# Designing a minibinder for a TlpA family disulfide reductase

The target is a TlpA family protein disulfide reductase from an Elusimicrobiota bacterium.

Target sequence: MKSFPVRRPLSLLTVLLGTALWTACGSNSNGRPAEAPSRRAERAVPSGDENRAPGFSLLDTQGKTVALADFKGQVVFIDFWATWCPPCRMSMPLVEKLHAAYQGKPVQVLGLNLDEDPDDVRKFVAKKQTPYPVLLAGNSDISSAYGVGGIPHFVLIDQEGRVAGVWPGFASGMDKEWRAAIDKLLGV

Starting binder: MSERERKYKEALKEFEEFLEFLKEFAEEFGIEEEDIKLFENGEVEVRIRYSLRGSDGKEYIVEIIIILEINEDEVRIRYEARRRRKR

Co-folded model of the target and the binder:
């Protein structure tokens, strides 16, 4: 591992990374997947039974208690995020679009926010007009129970409360994967 | 255009869009430094670090991790972020 700590304008970062992308793609080499820290996060899944999602009971940004158990019988999609997280802001429009696409269907989108200060979250949600519930998870053990390392981190939970999908980080095309997984659970 | 070239152009466009979000964060939080780490593995991994002051008055380091995933049929950029308290 080689690192070069450099104080540079953000515009120069585009050139440097563009060169790295060009080299990686243009070499026509099969990039060896160096499995640095395993992307296969060990889920906190109960042993010996059906991938039961860890339970939670958290306040939303308006002070209402929201529990995972409230959504038994529905598909639940969770976005673990924080206000300080640039890739979370990049993925957020796709999560909002997902919420809109399943309105009227037994699908609940939840944002589980990891900021430690609830006022930061309330200000953000009010400014953005987030259309689905945002729960205050920043002072809880819920992110670790779900095996969250970096954010954003997305989890799909089926109608019986079992984990049906996990997407660490954000990449384009994940929204199609989310939709396909949700549709499969709905039988469509 | 080859399938690989098309995927490269799509990845570059996505990265440019991400940098626009990052510039907004840099302006909003008053970021003073950026740090780039390049790794010699089968995938390209870039780490960007910047400091910010949280609303709690404490200083934090945010690390943005960007991984270029290349395989036979896919060129994708994966993004994640982590935060730790500055000492």
């Amino acid at each position: 591992m080689k690192s070069f700590p450099v104080r540079r304008p953000l515009s120069l970062l585009t050139v440097l990374l563009g060169t790295a992308l060009w080299t990686a793609c243009g070499s026509n080499s099969n990039g060896r997947p160096a499995e640095a820290p395993s992307r296969r996060a060990e889920r906190a899944v109960p042993s010996g039974d059906e991938n039961r999602a860890p339970g939670f009971s958290l306040l939303d940004t308006q002070g209402k208690t929201v529990a995972l158990a409230d959504f038994k019988g529905q598909v639940v999609f969770i976005d673990f995020w924080a206000t300080w997280c640039p890739p979370c802001r990049m993925s957020m429009p796709l999560v909002e679009k997902l919420h809109a696409a399943y309105q009227g269907k037994p699908v609940q989108v939840l944002g589980l926010n990891l900021d430690e200060d609830p006022d930061d979250v309330r200000k953000f949600v009010a400014k953005k007009q987030t259309p689905y519930p945002v729960l205050l998870a920043g002072n809880s053990d819920i992110s670790s129970a779900y095996g969250v390392g970096g954010i954003p981190h997305f989890v799909l939970i089926d109608q019986e409360g079992r984990v049906a999908g996990v997407w660490p980080g954000f990449a384009s095309g994940m929204d199609k994967e989310w939709r396909a997984a949700i549709d499969k659970l709905l039988g469509v | 255009m080859s399938e690989r070239e098309r995927k490269y152009k799509e990845a570059l466009k996505e990265f440019e869009e991400f940098l626009e979000f990052l510039k907004e964060f840099a302006e909003e939080f008053g970021i003073e430094e950026e740090d780039i780490k390049l790794f010699e593995n089968g995938e390209v991994e870039v780490r960007i670090r910047y400091s910010l002051r949280g609303s709690d008055g404490k200083e934090y380091i945010v690390e943005i991790i960007i991984i270029l995933e290349i395989n036979e049929d896919e060129v994708r950029i994966r993004y994640e972020a982590r935060r730790r308290r500055k000492r």

All structures and effects on binding here are computed rather than measured, with each outcome reflecting how a structure prediction model judges the interface.

## The binder's helix and sheet

Q: What does Phe18Leu/Glu43Ala, in the binder's helix and a loop, do to the starting design?

A: By the model, the mutant is about as likely to bind, so the starting design remains the current lead. Binder Phe18 lies against target Pro86, Pro87 and Met90, whereas the smaller leucine reaches only Met90. Position 43 has no stable partner either way. The binder shifts and its Ile77 gains a backbone hydrogen bond with target Ser172, which may offset the losses.

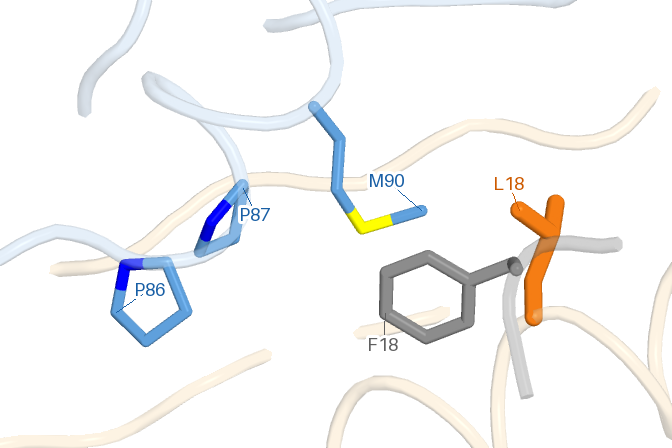
Phe18Leu, with the old side chain in gray, the new one in orange, and target Pro86, Pro87 and Met90 in blue. Throughout, dashed lines are the polar contacts of just the one model drawn; the discussion ignores those that don't recur across predictions.

Q: How does Arg4Ile/Ile64Tyr/Leu68Asn, spanning the helix and third strand, fare?

A: The model finds it far less likely to bind, and it is discarded. Binder Leu68 rests against target Leu21, but asparagine only grazes Ala20 and Leu21. Binder Tyr64 keeps the contact with target Pro86, Ile4 meets target Cys25, and the pose moves. A polar amide probably suits this hydrophobic target helix poorly, although no single mutation can be blamed.

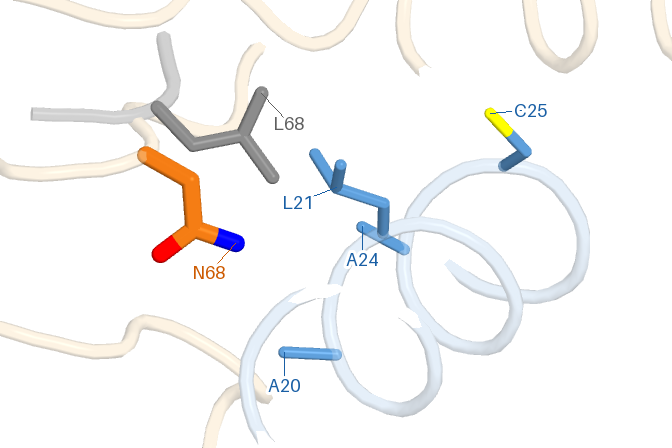
Leu68Asn beside target Ala20, Leu21, Ala24 and Cys25.

Q: What about reversing charges in a loop and the fourth strand with Glu43Lys/Arg85Glu?

A: Predicted binding is about the same, and the current lead stays. The pose shifts, but binder Lys43 only brushes target Ala20, Ser29 and Asn30, and position 85 has no lasting contact with either charge.

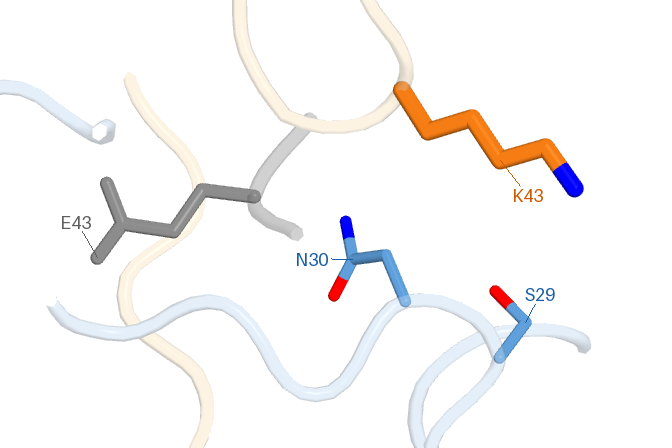
Glu43Lys near target Ser29 and Asn30, with the old binder laid onto the new pose.

Q: Does Glu63Asp, which shortens an acidic side chain in the third strand, matter?

A: This mutant is more likely to bind, by the model, and becomes the current lead. Neither side chain touches the target consistently, so direct contacts do not explain the gain. Elsewhere, binder Tyr50 gains a hydrogen bond to the backbone of target Trp84, and binder Phe21 trades target Met90 for Pro86, suggesting an indirect effect.

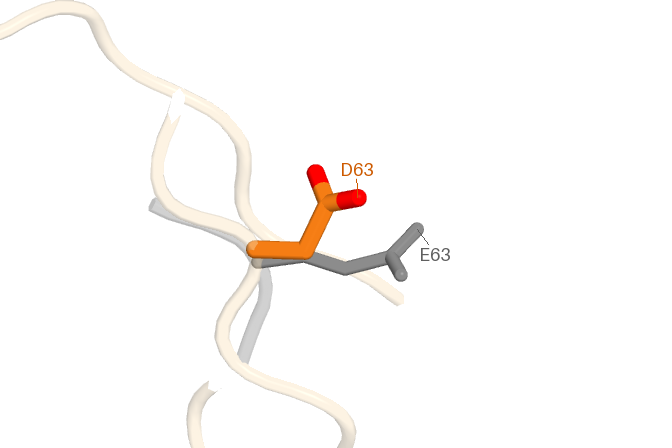
Glu63Asp, with no target residue close enough to draw.

Q: With Asp63 in place, what comes of Ser2Thr/Leu12Met/Glu40Gln, in the opening loop, helix and first strand?

A: The model rates binding more likely, and all three mutations join the current lead. Binder Leu12 only skims the target helix, while the longer, flexible methionine settles against target Gly18 and Leu21. Binder Thr2 has no regular partner, and Gln40 lightly touches target Lys2 and Phe4. The methionine's fit is a plausible cause, but it is not tested alone.

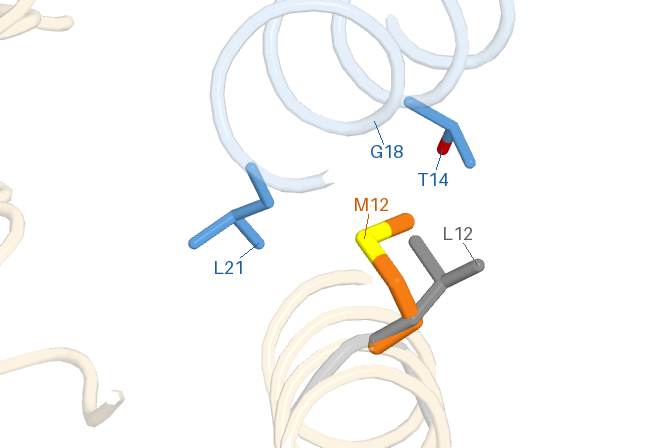
Leu12Met with target Thr14, Gly18 and Leu21.

## Strands facing target Met1, Trp84 and the hydrophobic helix

Q: How does the second strand take the charge reversal Arg47Glu?

A: The modelled likelihood of binding hardly moves, so Arg47 stays. The arginine lies against target Met1, whereas the shorter glutamate finds no stable partner. That contact with the tip of the target chain appears dispensable.

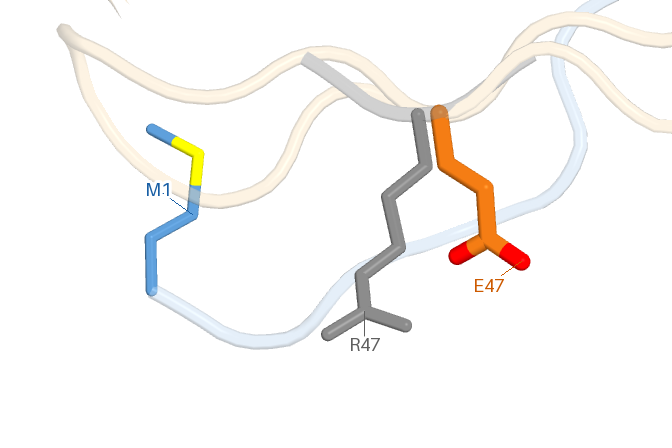
Arg47Glu near target Met1.

Q: What happens with Val62Ala in the third strand?

A: Binding becomes less likely in the model, and the current lead keeps valine. Its branched side chain presses against target Trp84, which alanine scarcely reaches. Binder Leu52 picks up a contact with that tryptophan, but this apparently cannot replace the hydrophobic cover from position 62.

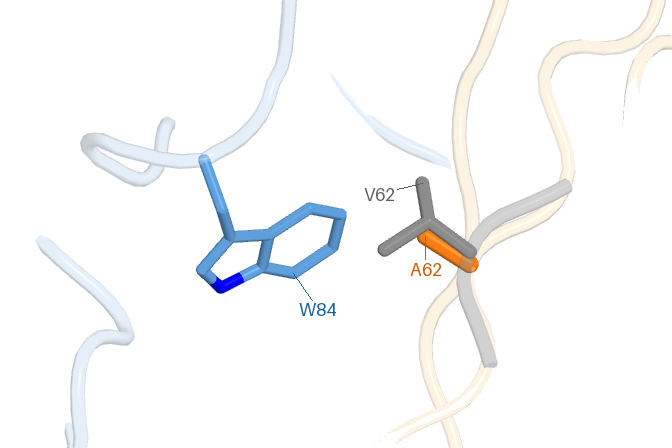
Val62Ala beside target Trp84.

Q: What is the effect of Asn41Ile in the first strand?

A: The model sees no real change, and the mutation is set aside. Isoleucine makes a fuller hydrophobic contact with target Met1 than asparagine does. Binder Arg47 loses its own contact with Met1, so the changes may cancel.

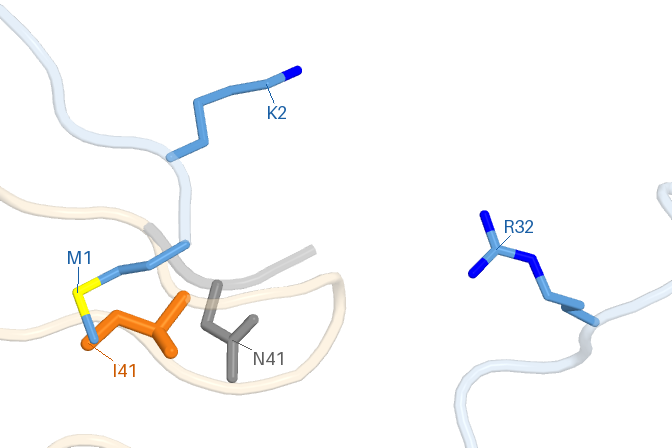
Asn41Ile with target Met1, Lys2 and Arg32.

Q: And when it is paired with a fourth-strand mutation, as Asn41Ile/Ile77Leu?

A: The pair is more likely to bind, by the model, and both mutations enter the current lead. Binder Ile41 again meets target Met1. Binder Ile77 sits against target Leu21, while leucine only grazes Leu21 and target Phe170 to Ser172. Since Asn41Ile alone is neutral, Ile77Leu seems to make the difference, by itself or with Ile41. Its looser contacts do not explain why.

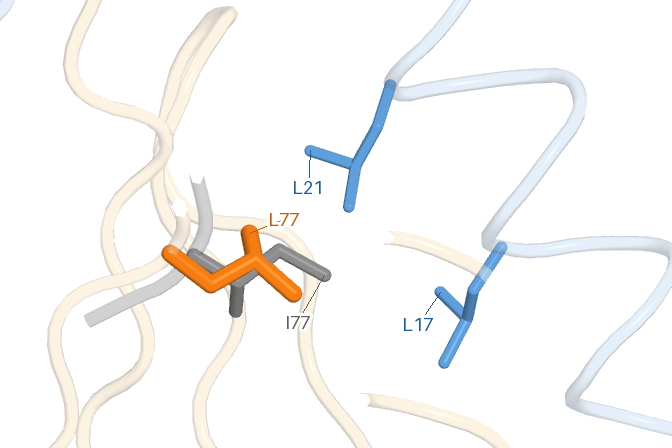
Ile77Leu near target Leu17 and Leu21.

Q: Where does Leu38Val, in the first strand, leave the design?

A: It is predicted to be about as likely to bind, and Leu38 stays. Valine keeps leucine's contact with target Leu13, adds Leu17, and forms a backbone hydrogen bond with target Phe4. Valine generally suits strands, yet these extra contacts bring no evident benefit.

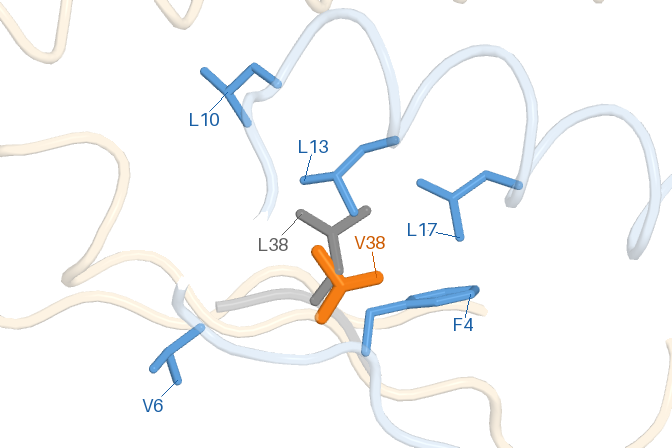
Leu38Val among target Phe4, Val6, Leu10, Leu13 and Leu17.

## The sheet edge beside target Gly149 to Ile151

Q: What does Arg82Lys/Arg85Glu do in the fourth strand?

A: The model calls it a tie, leaving the current lead in place. Like arginine, binder Lys82 lies along target Gly149 and Gly150, so either long, basic side chain seems to serve. Position 85 again makes no sustained contact.

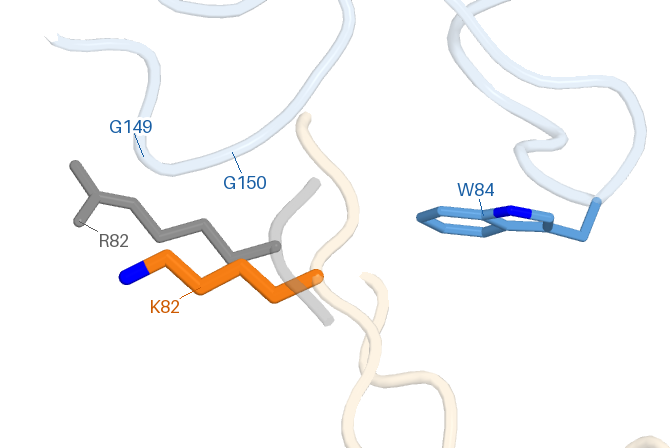
Arg82Lys with target Trp84, Gly149 and Gly150.

Q: How does Glu69Phe/Ala81Gly, in the third and fourth strands, compare?

A: This mutant is less likely to bind, by the model, and is dropped. Binder Gly81 keeps the backbone hydrogen bond with target Ile151, but lacks alanine's contacts with target Cys85 and Pro87. Binder Phe69 loses glutamate's faint contacts with target Ala36, Ser38 and Arg39. Removing alanine's methyl group may leave a gap and loosen the strand, though the phenylalanine could also contribute.

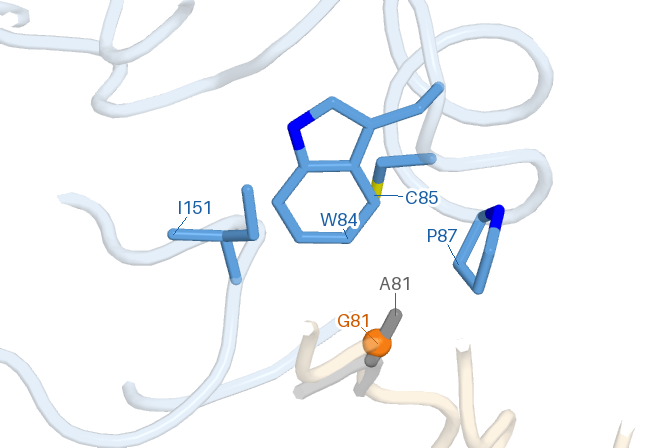
Ala81Gly beside target Trp84, Cys85, Pro87 and Ile151.

## Around the target's N-terminal helix

Q: What follows from Glu33Asp, in the loop after the binder's helix?

A: Binding is about equally likely in the model, and Glu33 is retained. Glutamate rests against target Leu10 and hydrogen bonds to its backbone, while the shorter aspartate merely brushes target Val6. The loop's hold on Leu10 therefore seems to add little.

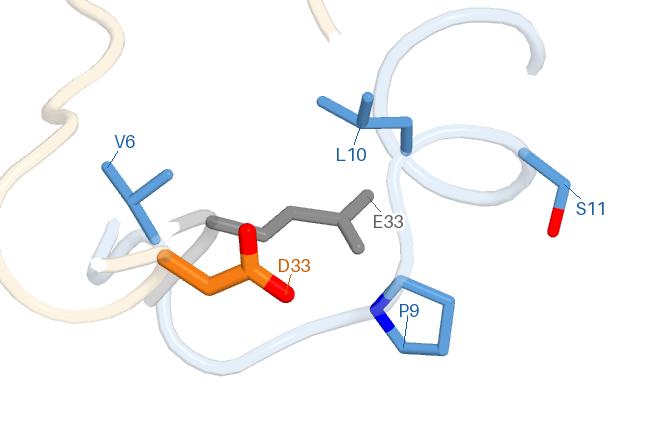
Glu33Asp near target Val6, Pro9, Leu10 and Ser11.

Q: What about the neighboring charge reversal, Glu32Lys?

A: The prediction is essentially unchanged, so the current lead stands. Neither residue engages the target steadily, which probably explains why either charge is tolerated.

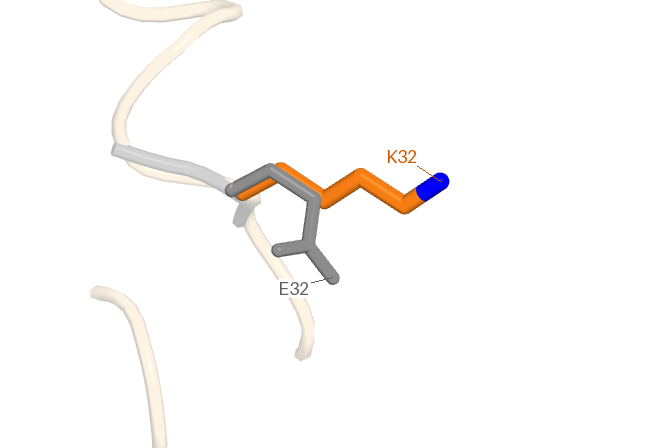
Glu32Lys, with no target residue near enough to show.

Q: How does Phe15Trp/Leu77Met, in the helix and fourth strand, perform?

A: The model judges it less likely to bind, and neither mutation is kept. Binder Phe15 touches target Leu17; tryptophan also reaches Leu13 and Thr14, hydrogen bonding to the latter. Binder Met77 sits more firmly against target Leu21 than leucine does. However, binder Phe18 loses target Pro86, and binder Tyr8 loses its hydrogen bond to the backbone of target Gly18. The new side chains may disturb the wider fit, but their effects cannot be separated.

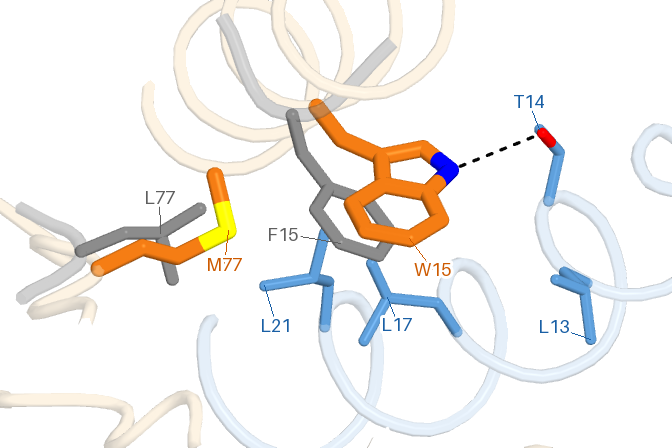
Phe15Trp/Leu77Met with target Leu13, Thr14, Leu17 and Leu21.

## The whole interface

The best design carries Ser2Thr/Leu12Met/Glu40Gln/Asn41Ile/Glu63Asp/Ile77Leu. By the model, it is far more likely to bind than the starting design, and its interface is confidently predicted.

Final binder: MTERERKYKEAMKEFEEFLEFLKEFAEEFGIEEEDIKLFQIGEVEVRIRYSLRGSDGKEYIVDIIIILEINEDEVRLRYEARRRRKR

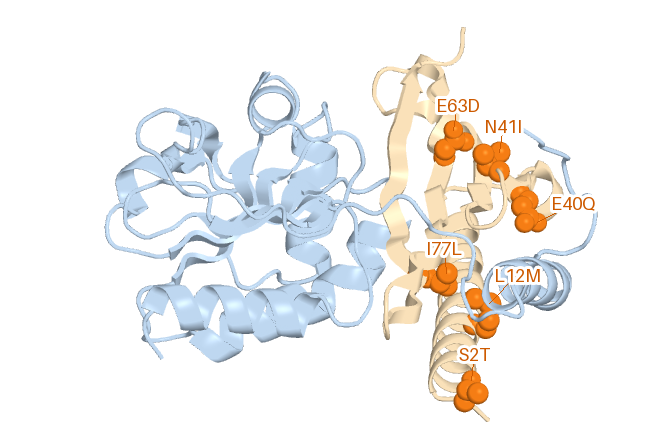
The final complex, with the target pale blue, the binder pale orange, and side chains that differ from the start as orange spheres.

The predictions favor hydrophobic cover over two target surfaces. Along the target's N-terminal helix, binder Tyr8, Met12, Phe15 and Leu68 supply aromatic and aliphatic side chains against target Leu17 and Leu21. Around target Trp84 to Met90, the binder uses aromatic Phe18, Phe21, Phe25 and Tyr79, branched Val62 and Ile64, and small Ala81, with leucine apparently tolerated at 18. Binder positions 79 and 81 also form backbone hydrogen bonds with target Phe170 and Ile151. Salt bridges join binder Glu28 and Arg76 to target Arg89 and Glu177, respectively, though their value is untested.

In the binder, the predictions also favor Asp63 and the Ile41/Leu77 pair, for reasons the contacts leave unclear, and they tolerate charge reversals at 32, 43, 47 and 85. They argue against shrinking Val62 to alanine. Less certainly, because the evidence comes from combined mutations, they disfavor a polar residue at 68, glycine at 81, and tryptophan at 15 alongside methionine at 77.